A largely β-stranded surface poses an awkward chemical problem for a helical binder: small hydrophobic side chains and tyrosine rings lie among polar and charged groups, and covering the former risks stripping water from the latter. Here the surface belongs to a Spore coat protein U/FanG domain-containing protein from Limnohabitans, and the binder is a 64-residue minibinder that meets it with two helices.

Target sequence: MNCIQRNLRNLLPLLGMCCAMGSHAATQTATMDVSATIVASCKLSVMGLKFDNVEPGVDKNAAAVLASTCTSGTAYTLDLSNGGHSTTTGGTGDQFRRQMASGNNRLPYILYKDGGAEIGASAAGAGNNNLLTDGMGNGYEKSMNIYGRVIGAETKNSRAGNYSDQVVVTIAF

Starting binder: NERRRRRLREFKKRFENFLGFLEFVMEERKKAGNPMSREEAEREILKFIEMLLEFLEEEEEEEQ

Co-folded model of the target and the binder:
Amino acid sequence: MNCIQRNLRNLLPLLGMCCAMGSHAATQTATMDVSATIVASCKLSVMGLKFDNVEPGVDKNAAAVLASTCTSGTAYTLDLSNGGHSTTTGGTGDQFRRQMASGNNRLPYILYKDGGAEIGASAAGAGNNNLLTDGMGNGYEKSMNIYGRVIGAETKNSRAGNYSDQVVVTIAF
Amino acid sequence: NERRRRRLREFKKRFENFLGFLEFVMEERKKAGNPMSREEAEREILKFIEMLLEFLEEEEEEEQ
């Protein structure tokens, strides 16, 4: 009698403890990995640069706008090609002219960036004379002017014709 | 309105840079004994403004 009653009395406190434990919620956690990738990219837009009518012996200027947009934090460079008909026969050293063409005829011209800095040749061992700029993207459009000159003294004997050239703008990122 | 203010700042910057280039050309012409007249400089400014307006119109079309 006493062993059974003692065992039943001991079970009541144990049952009360189970009820107290049953009122506390157990929690479990797991980690969900979340990921994304933003791909570095650049966009490039450029106007045609038009001298229009050029009078032999008379200086002529032109301008165009170049615009680029790179993702934030994307390093980039902008440069120009030599065009299709550039000279390599400058006087001393690295003198250079881009040329427009009309059949076998040539019309020399010079390209500049801000402050009168000439955009020179893309040439091995000559450094980055053709560099327009380098920079870091910020997600917004950035623009710059490109200027052109035809020097009248270089055109006195130029033949009539429709002159053109193609200069490749490259954005590297 | 932030888009309009950004466009105005861009116009101003491009125009200021053009004026710097025009000053360079005027100096080079003077060195060559062929100074640019005021009327010639005014024509260059107007040509640049027209070109810049054309560029802005092209950007507007691309945004649509």
């Amino acid at each position: 009698m006493n062993c059974i009653q003692r065992n039943l009395r001991n079970l009541l406190p144990l049952l009360g403890m189970c009820c107290a434990m049953g009122s506390h919620a157990a929690t479990q956690t797991a980690t969900m990995d979340v990921s994304a990738t933003i791909v570095a990219s650049c966009k490039l837009s450029v106007m045609g640069l038009k001298f229009d009518n050029v009078e032999p012996g008379v200086d002529k200027n032109a301008a165009a706008v170049l615009a680029s947009t790179c993702t934030s934090g994307t390093a980039y460079t902008l440069d120009l090609s030599n065009g299709g008909h550039s000279t390599t026969t400058g006087g001393t050293g690295d003198q250079f002219r881009r040329q427009m063409a009309s059949g076998n005829n040539r019309l020399p011209y010079i390209l500049y960036k801000d402050g009168g800095a000439e955009i020179g040749a893309s040439a091995a061992g000559a450094g980055n004379n053709n560099l327009l700029t380098d920079g870091m993207g910020n997600g917004y459009e950035k623009s710059m002017n490109i200027y052109g000159r035809v020097i009248g003294a270089e055109t006195k004997n130029s033949r009539a014709g429709n002159y053109s050239d193609q200069v490749v703008v490259t954005i590297a990122f | 309105n932030e888009r309009r203010r950004r466009r105005l700042r861009e116009f101003k910057k491009r125009f200021e840079n053009f004026l710097g280039f025009l000053e360079f050309v005027m100096e080079e012409r003077k060195k060559a004994g062929n100074p640019m007249s005021r009327e010639e400089a005014e024509r260059e400014i107007l040509k640049f403004i027209e070109m810049l307006l054309e560029f802005l119109e092209e950007e507007e079309e691309e945004e649509q």

All structures here are predicted, and every verdict on binding is computed from their interfaces, not measured. Each round mutates the reference, the best binder so far, and is judged against it.

In round 1, what follows from p.Asn17Arg with p.Glu44Asp? Asn17, on helix 1, hydrogen-bonds to target Asp114 and, through backbone, to Tyr147; Glu44, on helix 2, rests against target Asn61.

Result: The pair is predicted to diminish binding greatly, and no reliable complex emerges. Arginine may be too bulky, or aspartate too short.

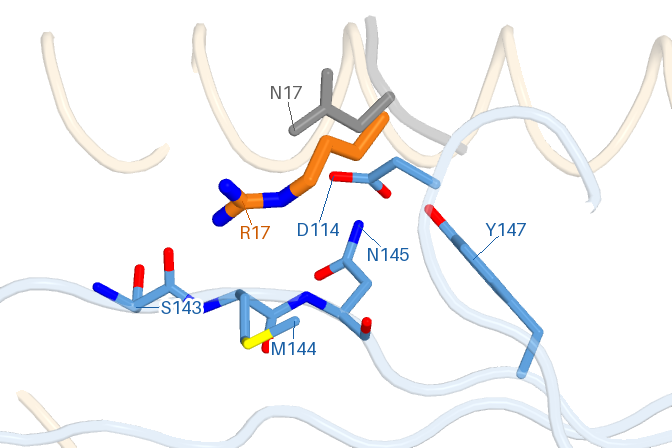
Position 17 for p.Asn17Arg, overlaid on the reference pose near target Asp114 and Tyr147, with the old side chain gray, the new one orange and target residues blue. Each close-up shows one of several predicted models, with close polar atoms joined by dashes; the discussion ignores those that don't recur across predictions.

How does helix 1 respond to p.Arg14Trp and p.Phe21Tyr in round 2? Arg14 touches target Val65 and hydrogen-bonds to Ser143 and Asn145. Phe21 lies against target Tyr112, Tyr147 and Arg149.

Result: Predicted binding falls sharply, and the binder's placement becomes uncertain. A bulky indole among polar groups or a buried hydroxyl could be responsible.

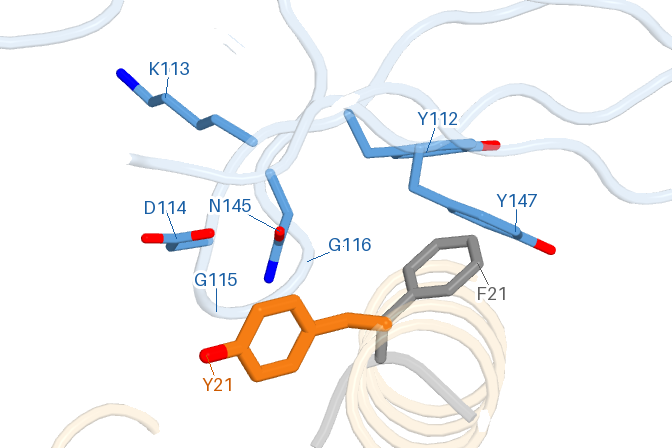
The p.Phe21Tyr mutation beside target Tyr112 and Tyr147.

Round 3 combines p.Arg6Gly with p.Arg14Glu. Arg6 only grazes target Glu141, while Arg14 bonds to target Ser143 and Asn145. What does replacing both arginines do?

Result: It is predicted to diminish binding severely, leaving no dependable pose. Glycine may loosen the helix, and glutamate may be repelled by target Asp114.

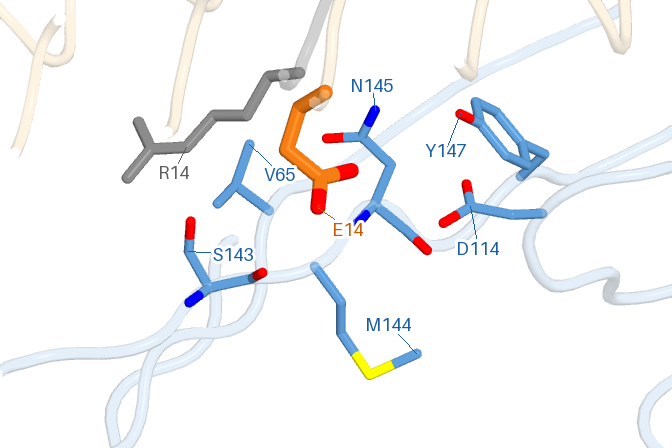
The p.Arg14Glu mutation, overlaid on the reference pose near target Asp114, Ser143 and Asn145.

What about p.Arg14Ile with p.Phe18Met, in round 4? Arg14 still holds target Ser143 and Asn145, and Phe18, a turn along, packs against target Tyr147 with a backbone hydrogen bond.

Result: Again the prediction is far weaker binding, with no trustworthy arrangement. Isoleucine's side chain cannot hydrogen-bond and methionine has no ring, so either loss could matter.

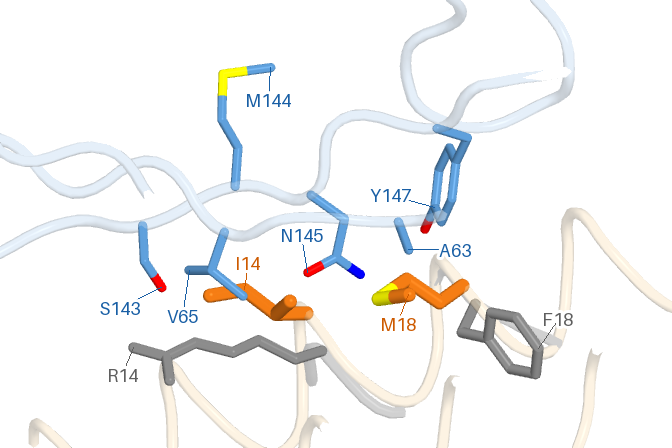
The p.Arg14Ile and p.Phe18Met mutations, overlaid on the reference pose by target Ser143, Asn145 and Tyr147.

Round 5 brings p.Glu10Ala and p.Asn17Lys. Glu10 has no lasting target contact, and Asn17 hydrogen-bonds to target Asp114. Which way does the prediction move?

Result: The pair is predicted to boost binding and becomes the reference. Lys17 loses that bond but still lies against Asp114 and keeps the backbone bond to Tyr147. Ala10 touches nothing steadily, and binder Glu44 gains a hydrogen bond to target Asn61. More positive charge near Asp114 may help, though arginine's showing in round 1 warns against a simple charge rule.

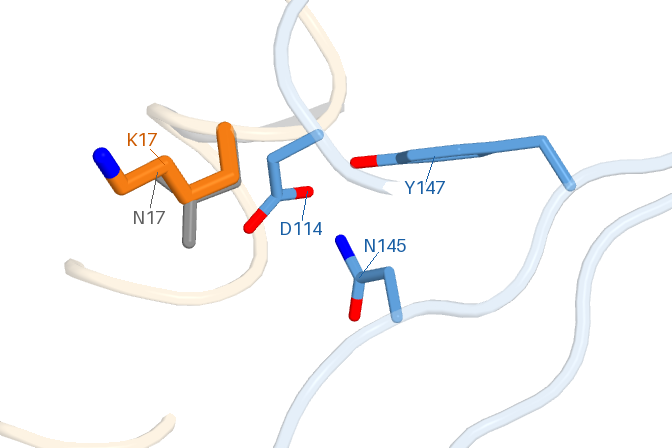
The p.Asn17Lys mutation beside target Asp114, Asn145 and Tyr147.

On helix 2, what do p.Phe55Trp and p.Glu58Met accomplish in round 6? Phe55 covers target Met47, Val65 and Ala67; Glu58 has no steady partner.

Result: Together they are predicted to boost binding, and both are carried forward. Trp55 keeps Met47 and Val65 and trades Ala67 for Ser143, while Met58 also reaches Met47. The larger ring and flexible thioether probably cover this hydrophobic patch more fully.

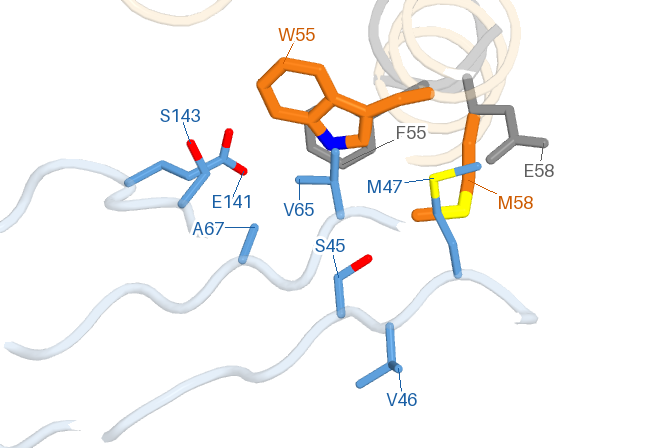
The p.Phe55Trp and p.Glu58Met mutations around target Met47, Val65 and Ser143.

Round 7 tries p.Arg6Lys and p.Phe21Leu. Arg6 now packs against and hydrogen-bonds to target Tyr140, and Phe21 sits among target Tyr112, Tyr147 and Arg149. How do chemically similar replacements fare?

Result: Binding is predicted to diminish greatly, and no pose can be trusted. Both remove a flat group from beside a tyrosine. Alongside round 2, this hints that position 21 suits phenylalanine specifically, though neither round isolates it.

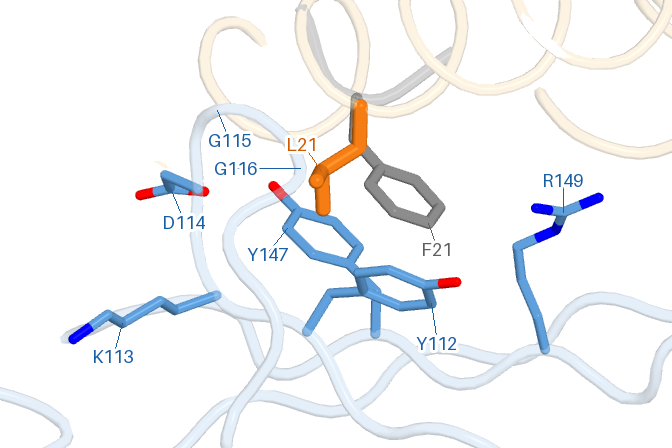
The p.Phe21Leu mutation, overlaid on the reference pose among target Tyr112, Tyr147 and Arg149.

What happens with p.Val25Met and p.Phe48Tyr in round 8? Val25, on helix 1, touches target Arg149, and Phe48, on helix 2, lies over target Ala63 and Asn145.

Result: A large drop in binding is predicted. Both positions keep their partners, Tyr48 adds a hydrogen bond to Asn145, and binder Arg14 gains a salt bridge to target Asp114. However, binder Phe18 stops packing on target Tyr147, and Phe21 leaves Arg149 while gaining Gly116. The added bulk may unsettle aromatic packing that new polar bonds cannot replace.

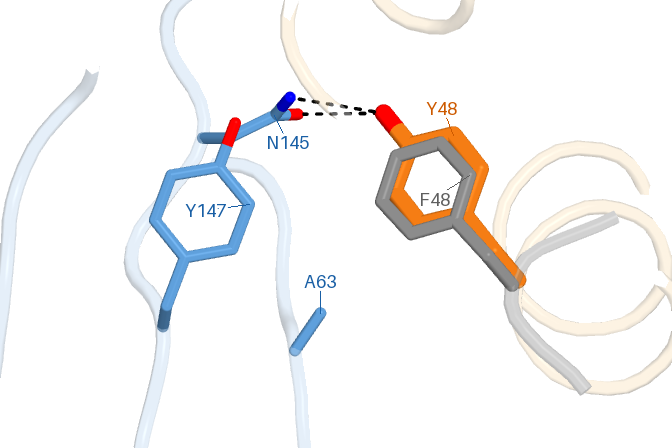
The p.Phe48Tyr mutation near target Ala63, Asn145 and Tyr147.

Round 9 pairs p.Arg14Asn with p.Glu59Met. Arg14 spans target Val65, Ser143, Met144 and Asn145, and Glu59 sits near the like-charged target Glu141. What is the net effect?

Result: This variant is predicted to boost binding and takes over as the reference. The smaller Asn14 keeps hydrogen bonds to Ser143 and, through backbone, Asn145. Met59 settles against target Ser45, and binder Arg7 forms a salt bridge with Glu141, although binder Glu63 now approaches that acid too. A compact amide and relief of repulsion at position 59 may both contribute.

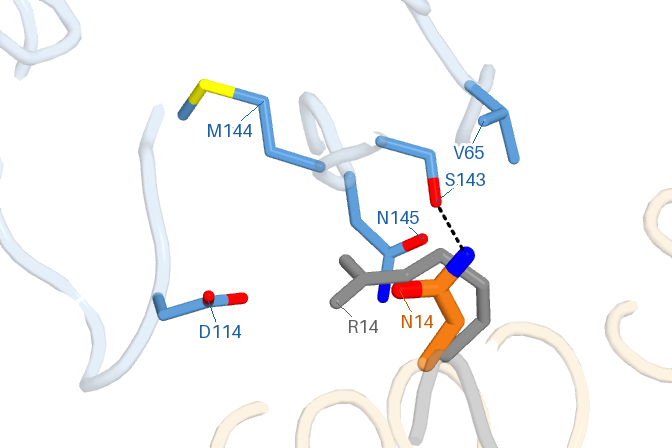
The p.Arg14Asn mutation beside target Val65, Ser143 and Asn145.

In round 10, what comes of p.Arg7Tyr and p.Met59Tyr? Arg7 pairs with target Glu141, and Met59 touches target Ser45.

Result: The tyrosines are predicted to diminish binding. Tyr7 has no steady contact, and Tyr59 lies against Glu141 instead of Ser45. Binder Lys13 gains a bond to target Ser143's backbone and Glu63 leaves Glu141, but this apparently does not repay the lost salt bridge and packing.

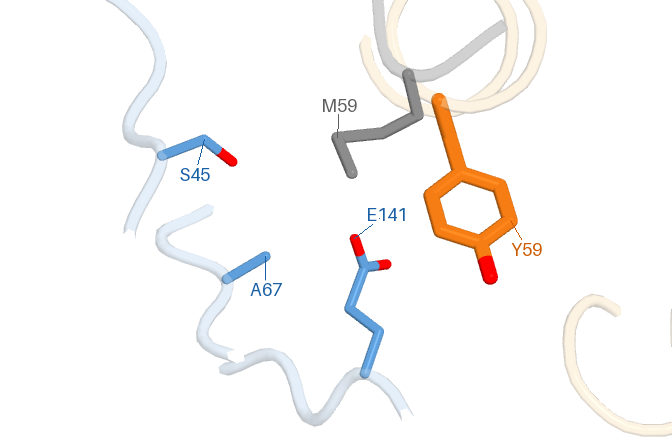
The p.Met59Tyr mutation near target Ser45, Ala67 and Glu141.

Round 11 introduces p.Phe24Val and p.Glu28Tyr. Phe24 covers target Tyr112 and Gly116, while Glu28 only brushes target Arg149. What does moving the ring along helix 1 do?

Result: Computed binding drops steeply, with no credible pose. Valine probably cannot cover the flat surface at Gly116, and a ring one turn away seems no substitute.

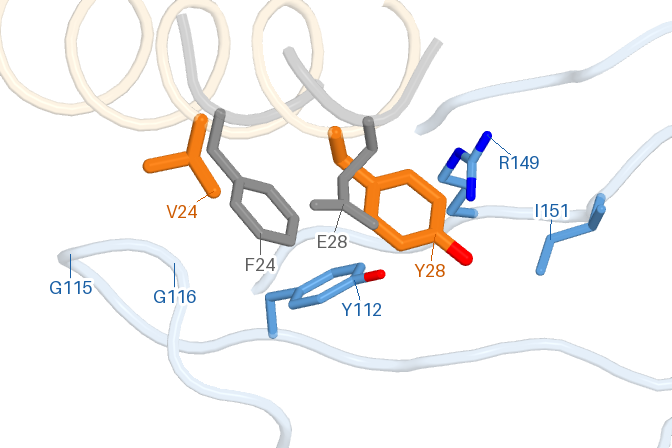
The p.Phe24Val and p.Glu28Tyr mutations near target Tyr112, Gly116 and Arg149.

How do p.Lys13Glu and p.Glu63Asp play out in round 12? Lys13 has no regular partner, and Glu63, near the binder's end, sits close to target Glu141.

Result: Predicted binding is essentially unchanged, so the reference stays. Neither new residue holds a contact, and binder Lys17 gains a salt bridge to target Asp114. These positions appear peripheral, or their effects cancel.

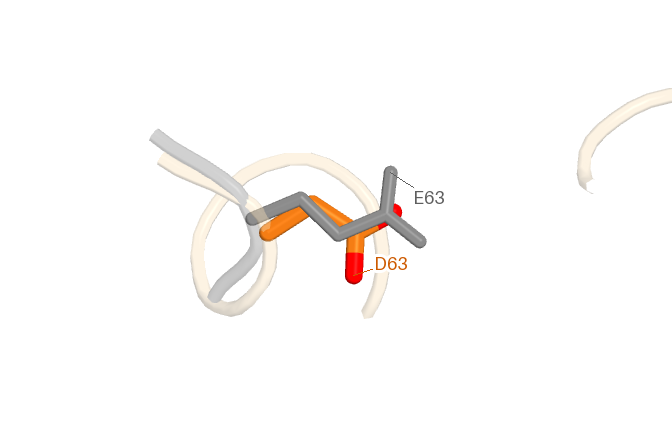
The p.Glu63Asp mutation, with no target residue close enough to draw.

For round 13, take p.Phe24Val with p.Val25Ala. Phe24 rests on target Tyr112 and Gly116, and Val25 on target Arg149. What follows from shrinking both?

Result: The mutations are predicted to diminish binding greatly. Val24 now meets target Asn61 and Ala62, Ala25 meets Tyr147, and binder Glu44 and Lys47 lose hold of Asn61. The binder has shifted, suggesting that the larger side chains help fix its position.

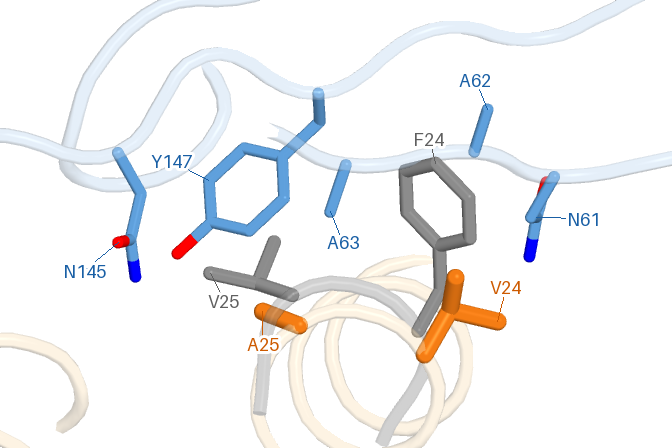
The p.Phe24Val and p.Val25Ala mutations near target Asn61, Ala62 and Tyr147, with the reference binder overlaid on the new pose.

What do p.Arg7Tyr and p.Asn34Tyr bring in round 14? Arg7 makes the salt bridge to target Glu141, and Asn34, in the binder's loop, skims target Asp59.

Result: Much weaker binding is predicted. Tyr34 packs against and hydrogen-bonds to Asp59, but Tyr7 again finds no partner, binder Glu44 leaves target Asn61, and Met59 leaves target Ser45. The loop's gain may come at the expense of helix 2's seating.

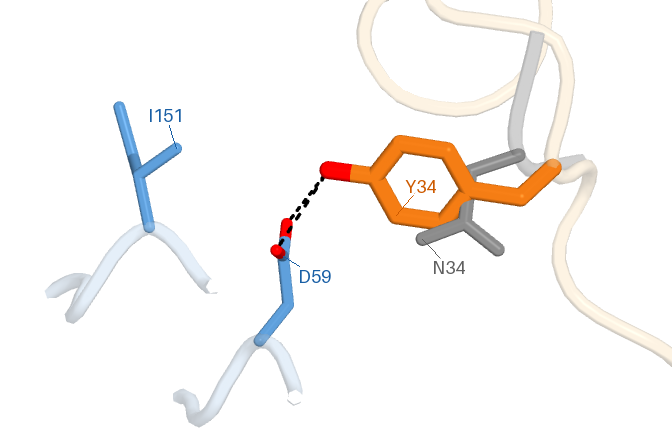
The p.Asn34Tyr mutation near target Asp59 and Ile151.

Round 15 makes p.Phe18Gln and p.Leu52Met. Phe18 packs on target Tyr147, whereas Leu52 scarcely reaches target Val65. How does the interface respond?

Result: This pair is predicted to diminish binding heavily, and no convincing complex forms. As in round 4, losing the ring beside Tyr147 is the likely cause, though unproven.

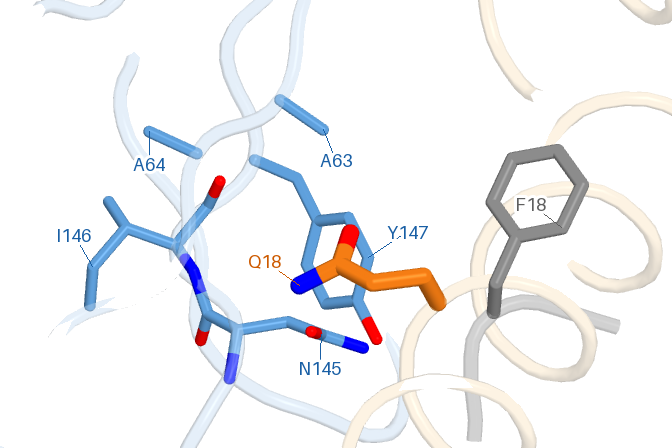
The p.Phe18Gln mutation, overlaid on the reference pose near target Ala63, Asn145 and Tyr147.

Where do p.Asn14Gln and p.Lys47Glu lead in round 16? Asn14 bonds to target Ser143 and Asn145, and Lys47 to the backbone of target Asn61.

Result: The prediction stays about level, and the reference is kept. Gln14 exchanges the Ser143 bond for a further one to Asn145, and Glu47 has no steady contact. Either amide seems acceptable at position 14, and the Lys47 bond looks dispensable.

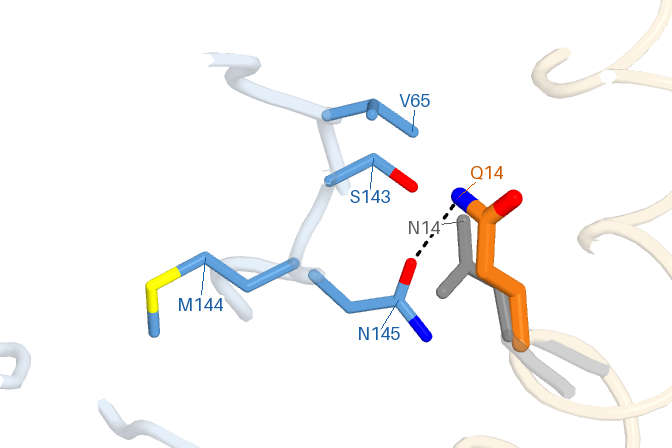
The p.Asn14Gln mutation beside target Ser143 and Asn145.

The best design overall is that of round 9, carrying p.Glu10Ala, p.Arg14Asn, p.Asn17Lys, p.Phe55Trp, p.Glu58Met and p.Glu59Met. Its interface is modelled with confidence, and it is predicted to bind far better than the starting binder.

Final binder: NERRRRRLRAFKKNFEKFLGFLEFVMEERKKAGNPMSREEAEREILKFIEMLLEWLEMMEEEEQ

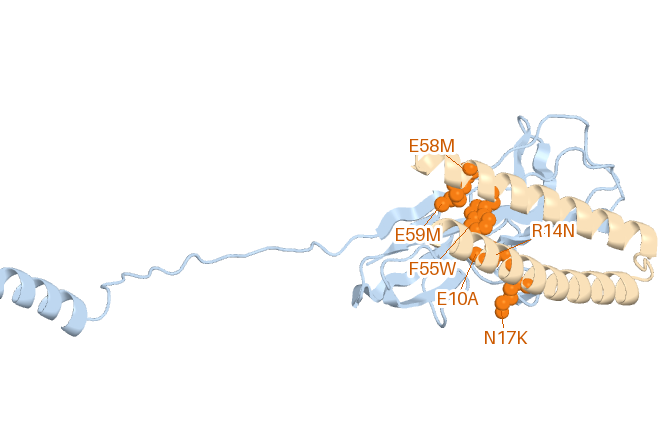
The final complex, with the target pale blue, the binder pale orange and side chains that differ from the start as orange spheres.

What, then, does this target want? Because mutations came in pairs, individual credit remains an inference. On helix 1, the predictions favor phenylalanines at 18, 21 and 24 against target Tyr147, Tyr112, Gly116 and Arg149, with valine at 25. They also favor an amide at 14 by target Asn145, lysine at 17 by Asp114, and arginines at 6 and 7 by Tyr140 and Glu141. On helix 2, they favor Phe48, Met51, Trp55 and Met58 over the patch formed by target Met47, Ala63 and Val65, with Met59 by target Ser45 and Glu44 holding target Asn61.

The predictions disfavor shrinking or hydroxylating the central phenylalanines, placing a hydrophobic or acidic residue at 14, and giving up the Arg7 salt bridge. Above all, they argue against buying a new hydrogen bond at the cost of established packing.